# A nanobody against a Bacteroidota 4'-phosphopantetheinyl transferase superfamily protein

Target sequence: MVYNGIRKPFLECQTYNISISHSHDLTSVLLSSKHKVGIDLEYMSHQIHRVAHKFINEKEYITSDAGLQRLHLYIHWCAKEALYKICDKQDINFKQNLTILPFEVASEGTITGYVDNRFGHDEFLLHYSTYDGYVIVWCKK

Starting nanobody (VHH): QVQLVESGGGLVQPGRSLRLSCAASGYTLSKYYVAWYRQAPGKQRELVASISKAGTTFYADSVKGRFTISRDNGKNTVYLQMNSLKPEDTAVYYCNVNKFDYWGQGTQVTVSS

Modelled complex:
């Protein structure tokens, strides 16, 4: 859900988990009263293939289809940003500690990510979608 | 103590078939994502095929239609059936469970006349 301003907490008697992401002209906000959440929104404006070697590891698969490769990379990047946020940014190197399991790229879908660091091994279900040159990925715990 | 053992490699002529096995001890493979990777000399290790906990399979573009990954939960084993082998398939093949960052010795597959 996109909101036209800063999302304030609900009433003082309730506590919500929140994740916010802003890119280009859009802001995304994810709220949950029960679950810890992470969201990332990215406008696909950069040459992400030039930096892919910094965040893609050998267990991950990037399609050889030249027409889909950029989108595939952005989904990986957004997924790793969402994981980074939901894990409170602790002891995480995108290439070494985060792995997105291989998937066939599409305009939307559900993918699996792992966080593996000194705190242990956690598996996350992530949801991605695309909109008007943006990629959005979110997850909950 | 967890161990994954790859086997079934060998020397074969182009066009022939091999079946690789990934067997686990001390560990239940059916509860985890399992994948086959391969590494040719001088090249990076690359994904070949994977199978999810739910049985969903994925194949790299270079092997689609020729290779089949499967799981036998009764034997705690994952298989890679490799048909129509090409010289380009020559590599050491590894199985991996993405829960652990561990790589064994692998099994050599050589496709040569």
């Amino acid at each position: 859900m996109v909101y036209n301003g800063i999302r304030k907490p609900f009433l003082e008697c309730q506590t919500y988990n929140i994740s916010i992401s802003h890119s280009h002209d859009l802001t995304s906000v994810l709220l949950s009263s029960k679950h810890k959440v992470g969201i990332d929104l990215e406008y696909m404006s950069h040459q992400i293939h030039r930096v892919a070697h910094k965040f893609i590891n050998e267990k991950e698969y990037i399609t050889s289809d030249a027409g889909l490769q950029r989108l595939h990379l952005y989904i990986h990047w957004c997924a790793k940003e969402a994981l980074y946020k939901i894990c409170d940014k602790q002891d995480i190197n995108f290439k070494q500690n985060l792995t997105i399991l291989p998937f066939e790229v599409a305009s939307e879908g559900t993918i699996t990510g792992y966080v593996d660091n000194r705190f242990g091994h956690d598996e996350f279900l992530l949801h991605y979608s695309t909109y008007d040159g943006y990629v959005i990925v979110w997850c909950k715990k | 103590q967890v161990q994954l053992v790859e086997s079934g490699g060998g020397l074969v002529q182009p066009g022939r078939s091999l079946r690789l096995s990934c067997a686990a001890s001390g560990y239940t493979l059916s509860k985890y994502y399992v994948a086959w990777y391969r590494q040719a000399p001088g090249k990076q290790r690359e994904l070949v095929a994977s199978i999810s906990k739910a049985g969903t399979t994925f194949y790299a573009d270079s092997v689609k239609g020729r290779f089949t990954i499967s799981r036998d939960n009764g034997k705690n084993t994952v298989y890679l059936q490799m048909n129509s082998l090409k010289p380009e398939d020559t590599a050491v093949y590894y199985c991996n469970v993405n829960k652990f960052d561990y790589w064994g010795q692998g099994t050599q597959v050589t496709v040569s006349s």

The site consisted mostly of target loop residues, in the stretches Glu58 to Asp65 and Leu101 to Glu104, together with Tyr114, His121 and Glu123 on strands. The starting nanobody met it with all three CDRs and with its framework. Among the framework residues, Arg45 and Lys64 formed salt bridges with target Glu58 and Glu104, respectively, while Leu47 lay against target Tyr61 and Pro102.

All structures and binding outcomes here were computed by a predictive model, and none was measured in the lab. Each round applied one or more swaps to the parent, the best design up to that point. Residues are numbered sequentially along each chain, not by an antibody scheme.

## The CDRs across the loops and strands

Round 1 made K53S in CDR2, where Lys53 had formed a salt bridge with target Glu123. The swap was predicted to weaken binding. The model could not place the variant with confidence, so its contacts were unknown. Serine is short and neutral, and the loss of the charge pair was the likely cost.

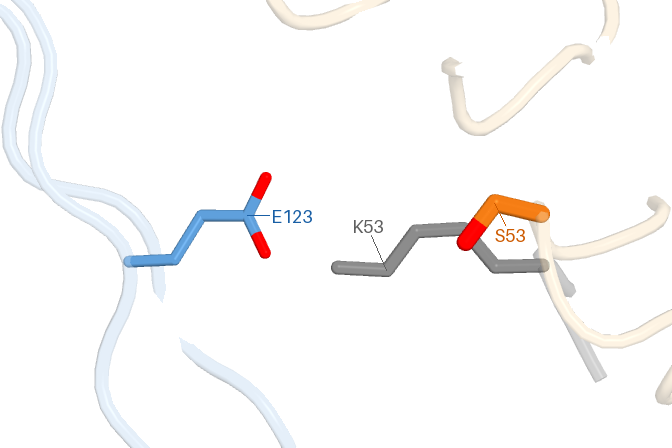
K53S beside target Glu123, with the old side chain in gray, the new one in orange and the target residue in blue. These views use one predicted model apiece and draw its polar contacts as dashes; the description keeps to bonds found in a majority of the models.

Round 2 combined F58I+F100L. In CDR2, Phe58 had rested against target Tyr61, Pro102, Phe103 and Glu104, whereas Phe100 in CDR3 had no lasting contact with the target. The pair underperformed in silico and gave no reliable complex. Losing the ring at position 58 seemed the likelier cause, although this round could not separate the swaps.

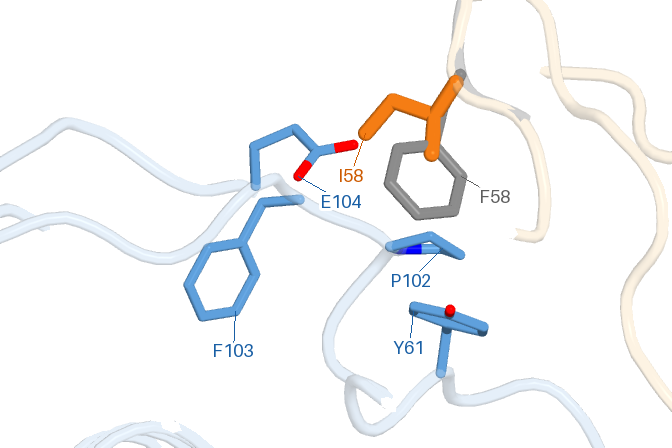
F58I overlaid on the parent's pose, with target Tyr61, Pro102, Phe103 and Glu104.

In round 3, Y33R+K99D replaced the CDR1 tyrosine that covered target Leu101 and Pro102 and the CDR3 lysine that lay along target His121. By the model, this variant was less likely to bind. Its position on the target was uncertain. A charge facing a nonpolar patch could have been costly, as could a short acid in place of a long basic side chain, but neither swap was tested alone.

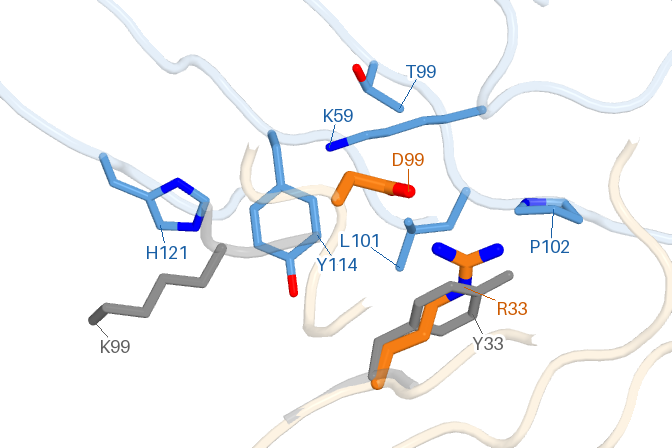
Y33R+K99D overlaid on the parent's pose, near target Leu101, Pro102, Tyr114 and His121.

Round 4 tried D101Q on the CDR3 aspartate that paired with target Lys59. The change was computed to be unfavorable, and no dependable binding geometry emerged. Glutamine can form hydrogen bonds but carries no charge, which suggested that attraction to the lysine helped this parent.

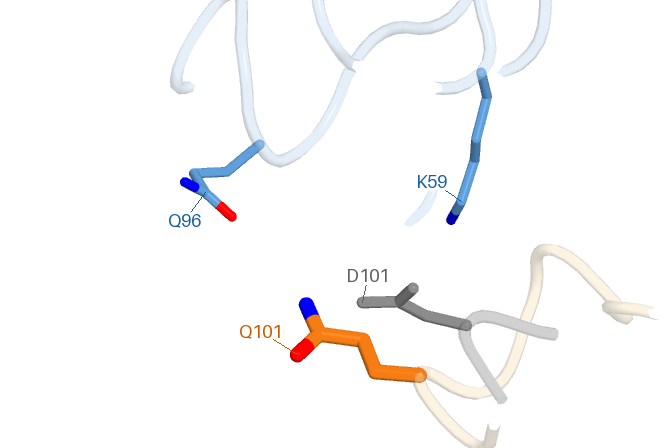
D101Q with target Lys59 and Gln96.

## CDR2 at target Tyr61 and Pro102

Round 5 changed neighboring binder residues with F58N+Y59I. Phe58 had spanned target Tyr61 and the stretch from Pro102 to Glu104, while Tyr59 only grazed target Glu104. Binding was predicted to weaken. The model left the arrangement unresolved, but a small polar asparagine would plausibly cover that surface poorly. Any contribution from Y59I remained unknown.

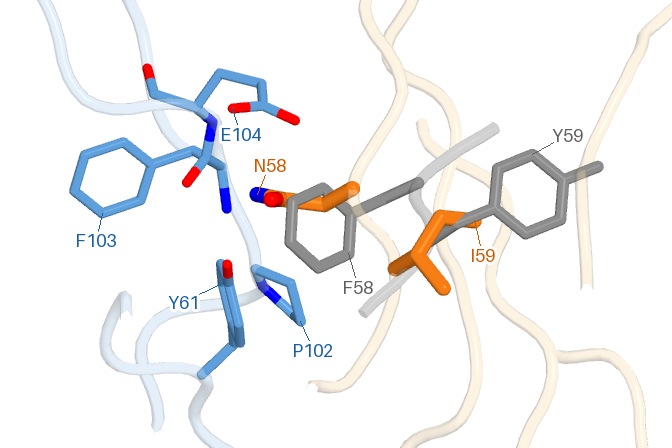
F58N+Y59I with target Tyr61, Pro102, Phe103 and Glu104.

Round 6 made F58I alone, removing the same ring from between the target's loops. It underperformed the parent in silico, again without a trustworthy pose. This swap was therefore enough to do harm without F100L. Isoleucine is hydrophobic too, so the position probably needed the reach or flat shape of phenylalanine as well.

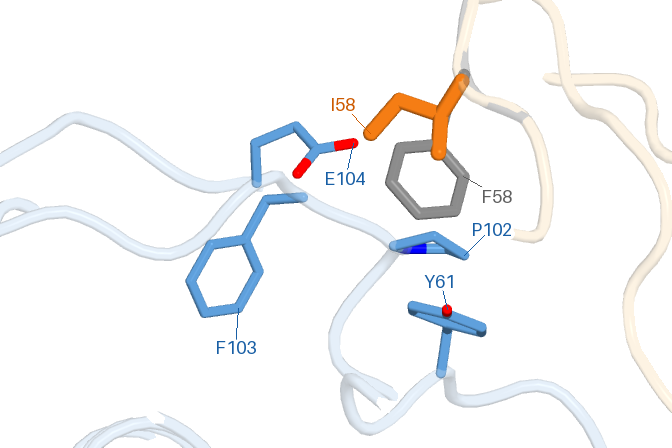
F58I superimposed on the parent's pose, facing target Tyr61 and Pro102 to Glu104.

## The charged side chains of CDR3 and CDR2

In round 7, K99N shortened and neutralized the binder side chain next to target His121. The model judged the variant less likely to bind and did not settle on a placement. Asparagine may have been too short to lie along the histidine ring, a limitation it would share with the aspartate of round 3. The lost positive charge could also have mattered.

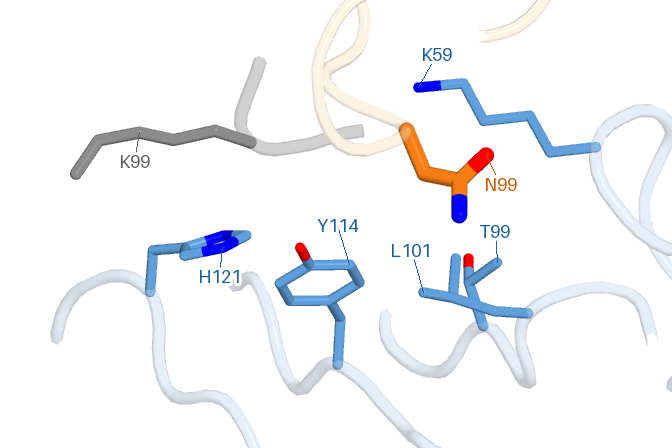
K99N overlaid on the parent's pose, with target residues including Tyr114 and His121.

Round 8 used D101I to put a hydrocarbon side chain where the binder had a salt bridge to target Lys59. This was computed to be unfavorable. No new contacts could be read reliably, but the result agreed with round 4: neither a polar nor a nonpolar neutral residue made up for the acid.

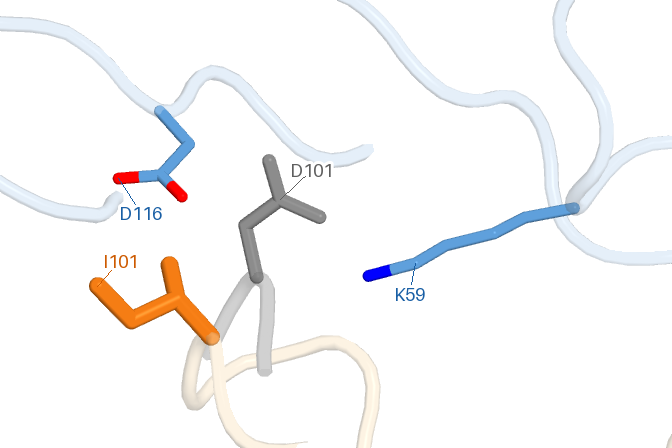
D101I overlaid on the parent's pose, with target Lys59 and Asp116.

Round 9 made K53R, exchanging the binder's partner for target Glu123 for another base. The swap was predicted to weaken binding, and the complex was poorly defined. Positive charge alone was apparently insufficient. Given the serine result, the position seemed to need both the charge and the dimensions of lysine.

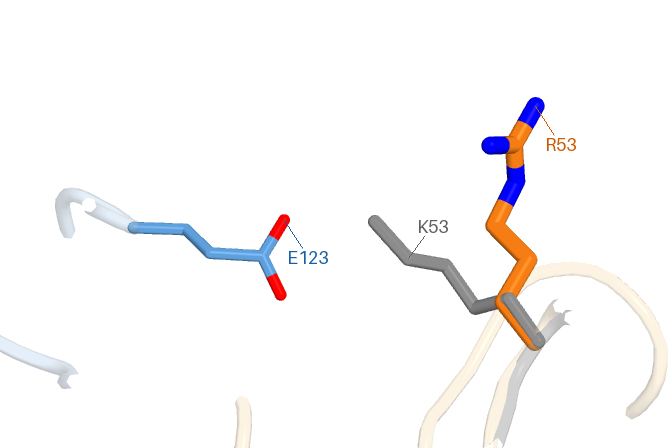
K53R superimposed on the parent's pose, beside target Glu123.

## Around target Leu101, Tyr114 and His121

Round 10 applied Y59F+K99R to a parent that was still the starting design. Binder Tyr59 had made only a glancing contact with target Glu104, and Lys99 had leaned on target His121. The variant outperformed the parent in silico, and both swaps were carried forward.

Arg99 stayed against the histidine, while Phe59 made no persistent target contact. Arginine keeps the length and charge of lysine and adds a flat end that may suit a ring, but the gain could not be assigned to either swap. The salt bridge from binder Asp101 to target Lys59 also disappeared in this structure, so the contacts did not readily explain the result.

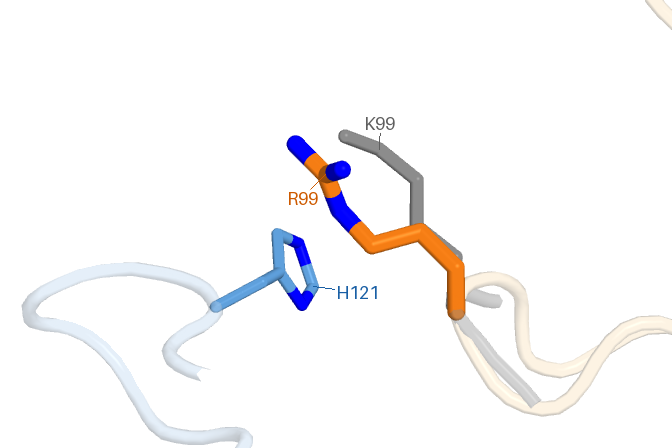
K99R beside target His121.

Round 11 introduced S52F at a CDR2 serine that had no stable contact with the target. It was predicted to strengthen binding and became part of the parent. The new ring settled against target Leu101, which binder Tyr33 also touched. It probably extended the nonpolar interface over surface that serine was too small to reach.

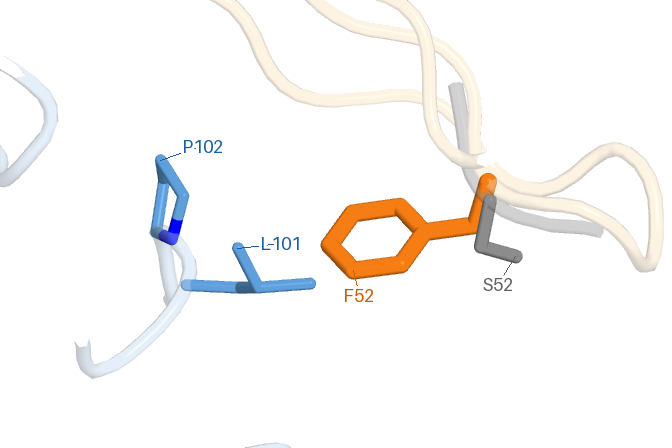
S52F with target Leu101 and Pro102.

In round 12, Y33W enlarged the CDR1 ring that sat on target Leu101 and Pro102. The swap was computed to be strongly unfavorable and was dropped. The model found no convincing way to seat the variant. Tryptophan may have been too bulky, particularly with Phe52 now sharing the same leucine, or the tyrosine hydroxyl may have had a role that the contacts did not show.

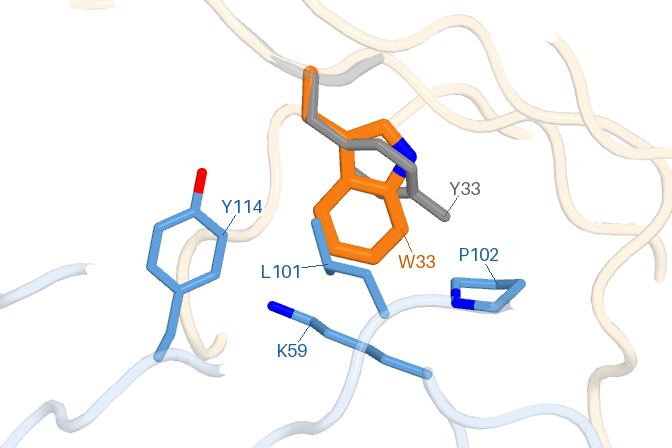
Y33W overlaid on the parent's pose, with target Lys59, Leu101, Pro102 and Tyr114.

Round 13 made N98L in CDR3, where the parent's asparagine by then touched target Leu101 as well as Tyr114. By the model, the variant was more likely to bind, and it became the parent.

Leu98 lay against target Tyr114 and Lys59 and no longer against Leu101. A nonpolar side chain plausibly suited the tyrosine ring and the lysine's hydrocarbon stem better than an amide had. Elsewhere, binder Arg99 gained a hydrogen bond to target His121 and binder Asp61 gained packing against target Tyr61, while binder Tyr37 lost its hydrogen bond to the backbone of target Lys59. Some of the benefit may have come from these wider adjustments.

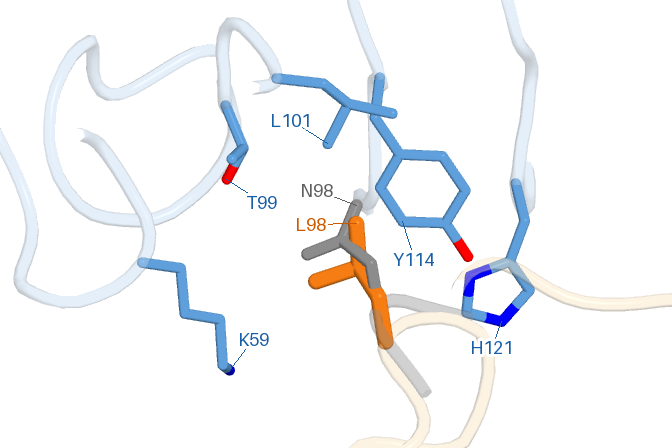
N98L among target Lys59, Thr99, Leu101, Tyr114 and His121.

## CDR2 from target Glu123 to Tyr61

Round 14 combined K53G+F58Y, removing the binder side chain that paired with target Glu123 and adding a hydroxyl to the ring against target Tyr61 and Pro102 to Glu104. The variant underperformed by a wide margin in silico and could not be positioned reliably. Loss of the salt bridge, a more flexible CDR2 or a poorly accommodated hydroxyl could each have contributed. The effect of tyrosine alone remained untested.

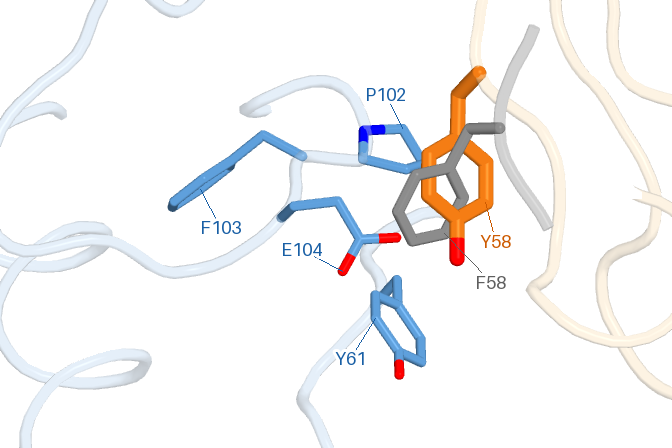
F58Y with target Tyr61, Pro102, Phe103 and Glu104.

Round 15 tested F58L on the same parent, replacing the ring that touched both target loops with a smaller aliphatic group. Binding was predicted to weaken greatly. Leu58 still reached target Pro102, Phe103 and Glu104, but not Tyr61. Binder Asp61 also lost its packing against that tyrosine, and binder Arg45 lost its salt bridge with target Glu58.

At target Lys59, binder Tyr37 regained its backbone hydrogen bond and Trp103 gained packing, without making up the difference. As with isoleucine, the likely lesson was that an aliphatic side chain could not span the loops as phenylalanine did.

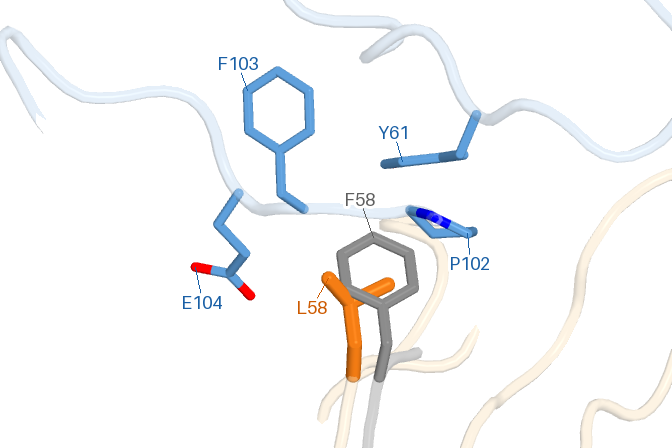
F58L with target Tyr61, Pro102, Phe103 and Glu104.

## The whole interface

The best design came from round 13 and carried S52F+Y59F+N98L+K99R. It far outperformed the starting nanobody in silico, and its interface was modelled with confidence.

Final sequence: QVQLVESGGGLVQPGRSLRLSCAASGYTLSKYYVAWYRQAPGKQRELVASIFKAGTTFFADSVKGRFTISRDNGKNTVYLQMNSLKPEDTAVYYCNVLRFDYWGQGTQVTVSS

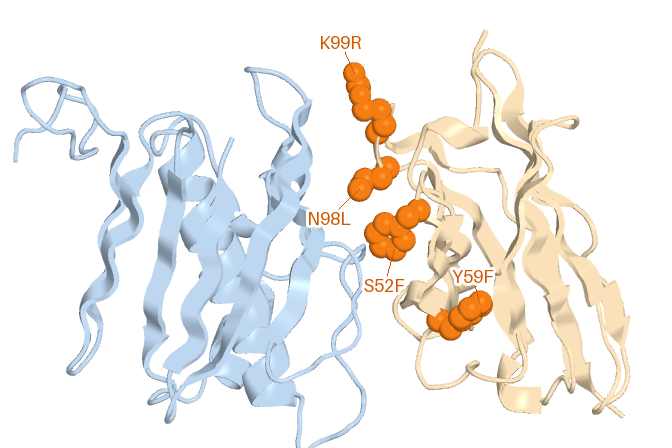
The final complex, with the target in pale blue, the binder in pale orange and the side chains that differ from the start as orange spheres.

The predictions favored a binder that covered the target's nonpolar surface with well-fitted side chains. These were Phe58 across target Tyr61 and Pro102 to Glu104, Tyr33 and Phe52 on target Leu101, and Leu98 against target Tyr114 and Lys59. At binder position 99 they favored a long basic residue beside target His121, although arginine was only introduced together with Phe59.

Around this core they favored complementary charges: Lys53 for target Glu123, and Asp101 for target Lys59, a bridge that was present again in the final complex. The framework contacts were never varied. They included the salt bridges of Arg45 and Lys64, packing by Tyr37, Leu47 and Ala60, and hydrogen bonds from Asp61 to target Tyr61, Thr63 and Ser64. That aspartate also sat near the like charge of target Glu104.

The single swaps to avoid, by the model, were aliphatic replacements for Phe58, tryptophan at 33, serine or even arginine at 53, asparagine at 99, and neutral residues at 101. Added hydrophobic bulk was favored where a small polar residue faced nonpolar target surface, as at binder positions 52 and 98.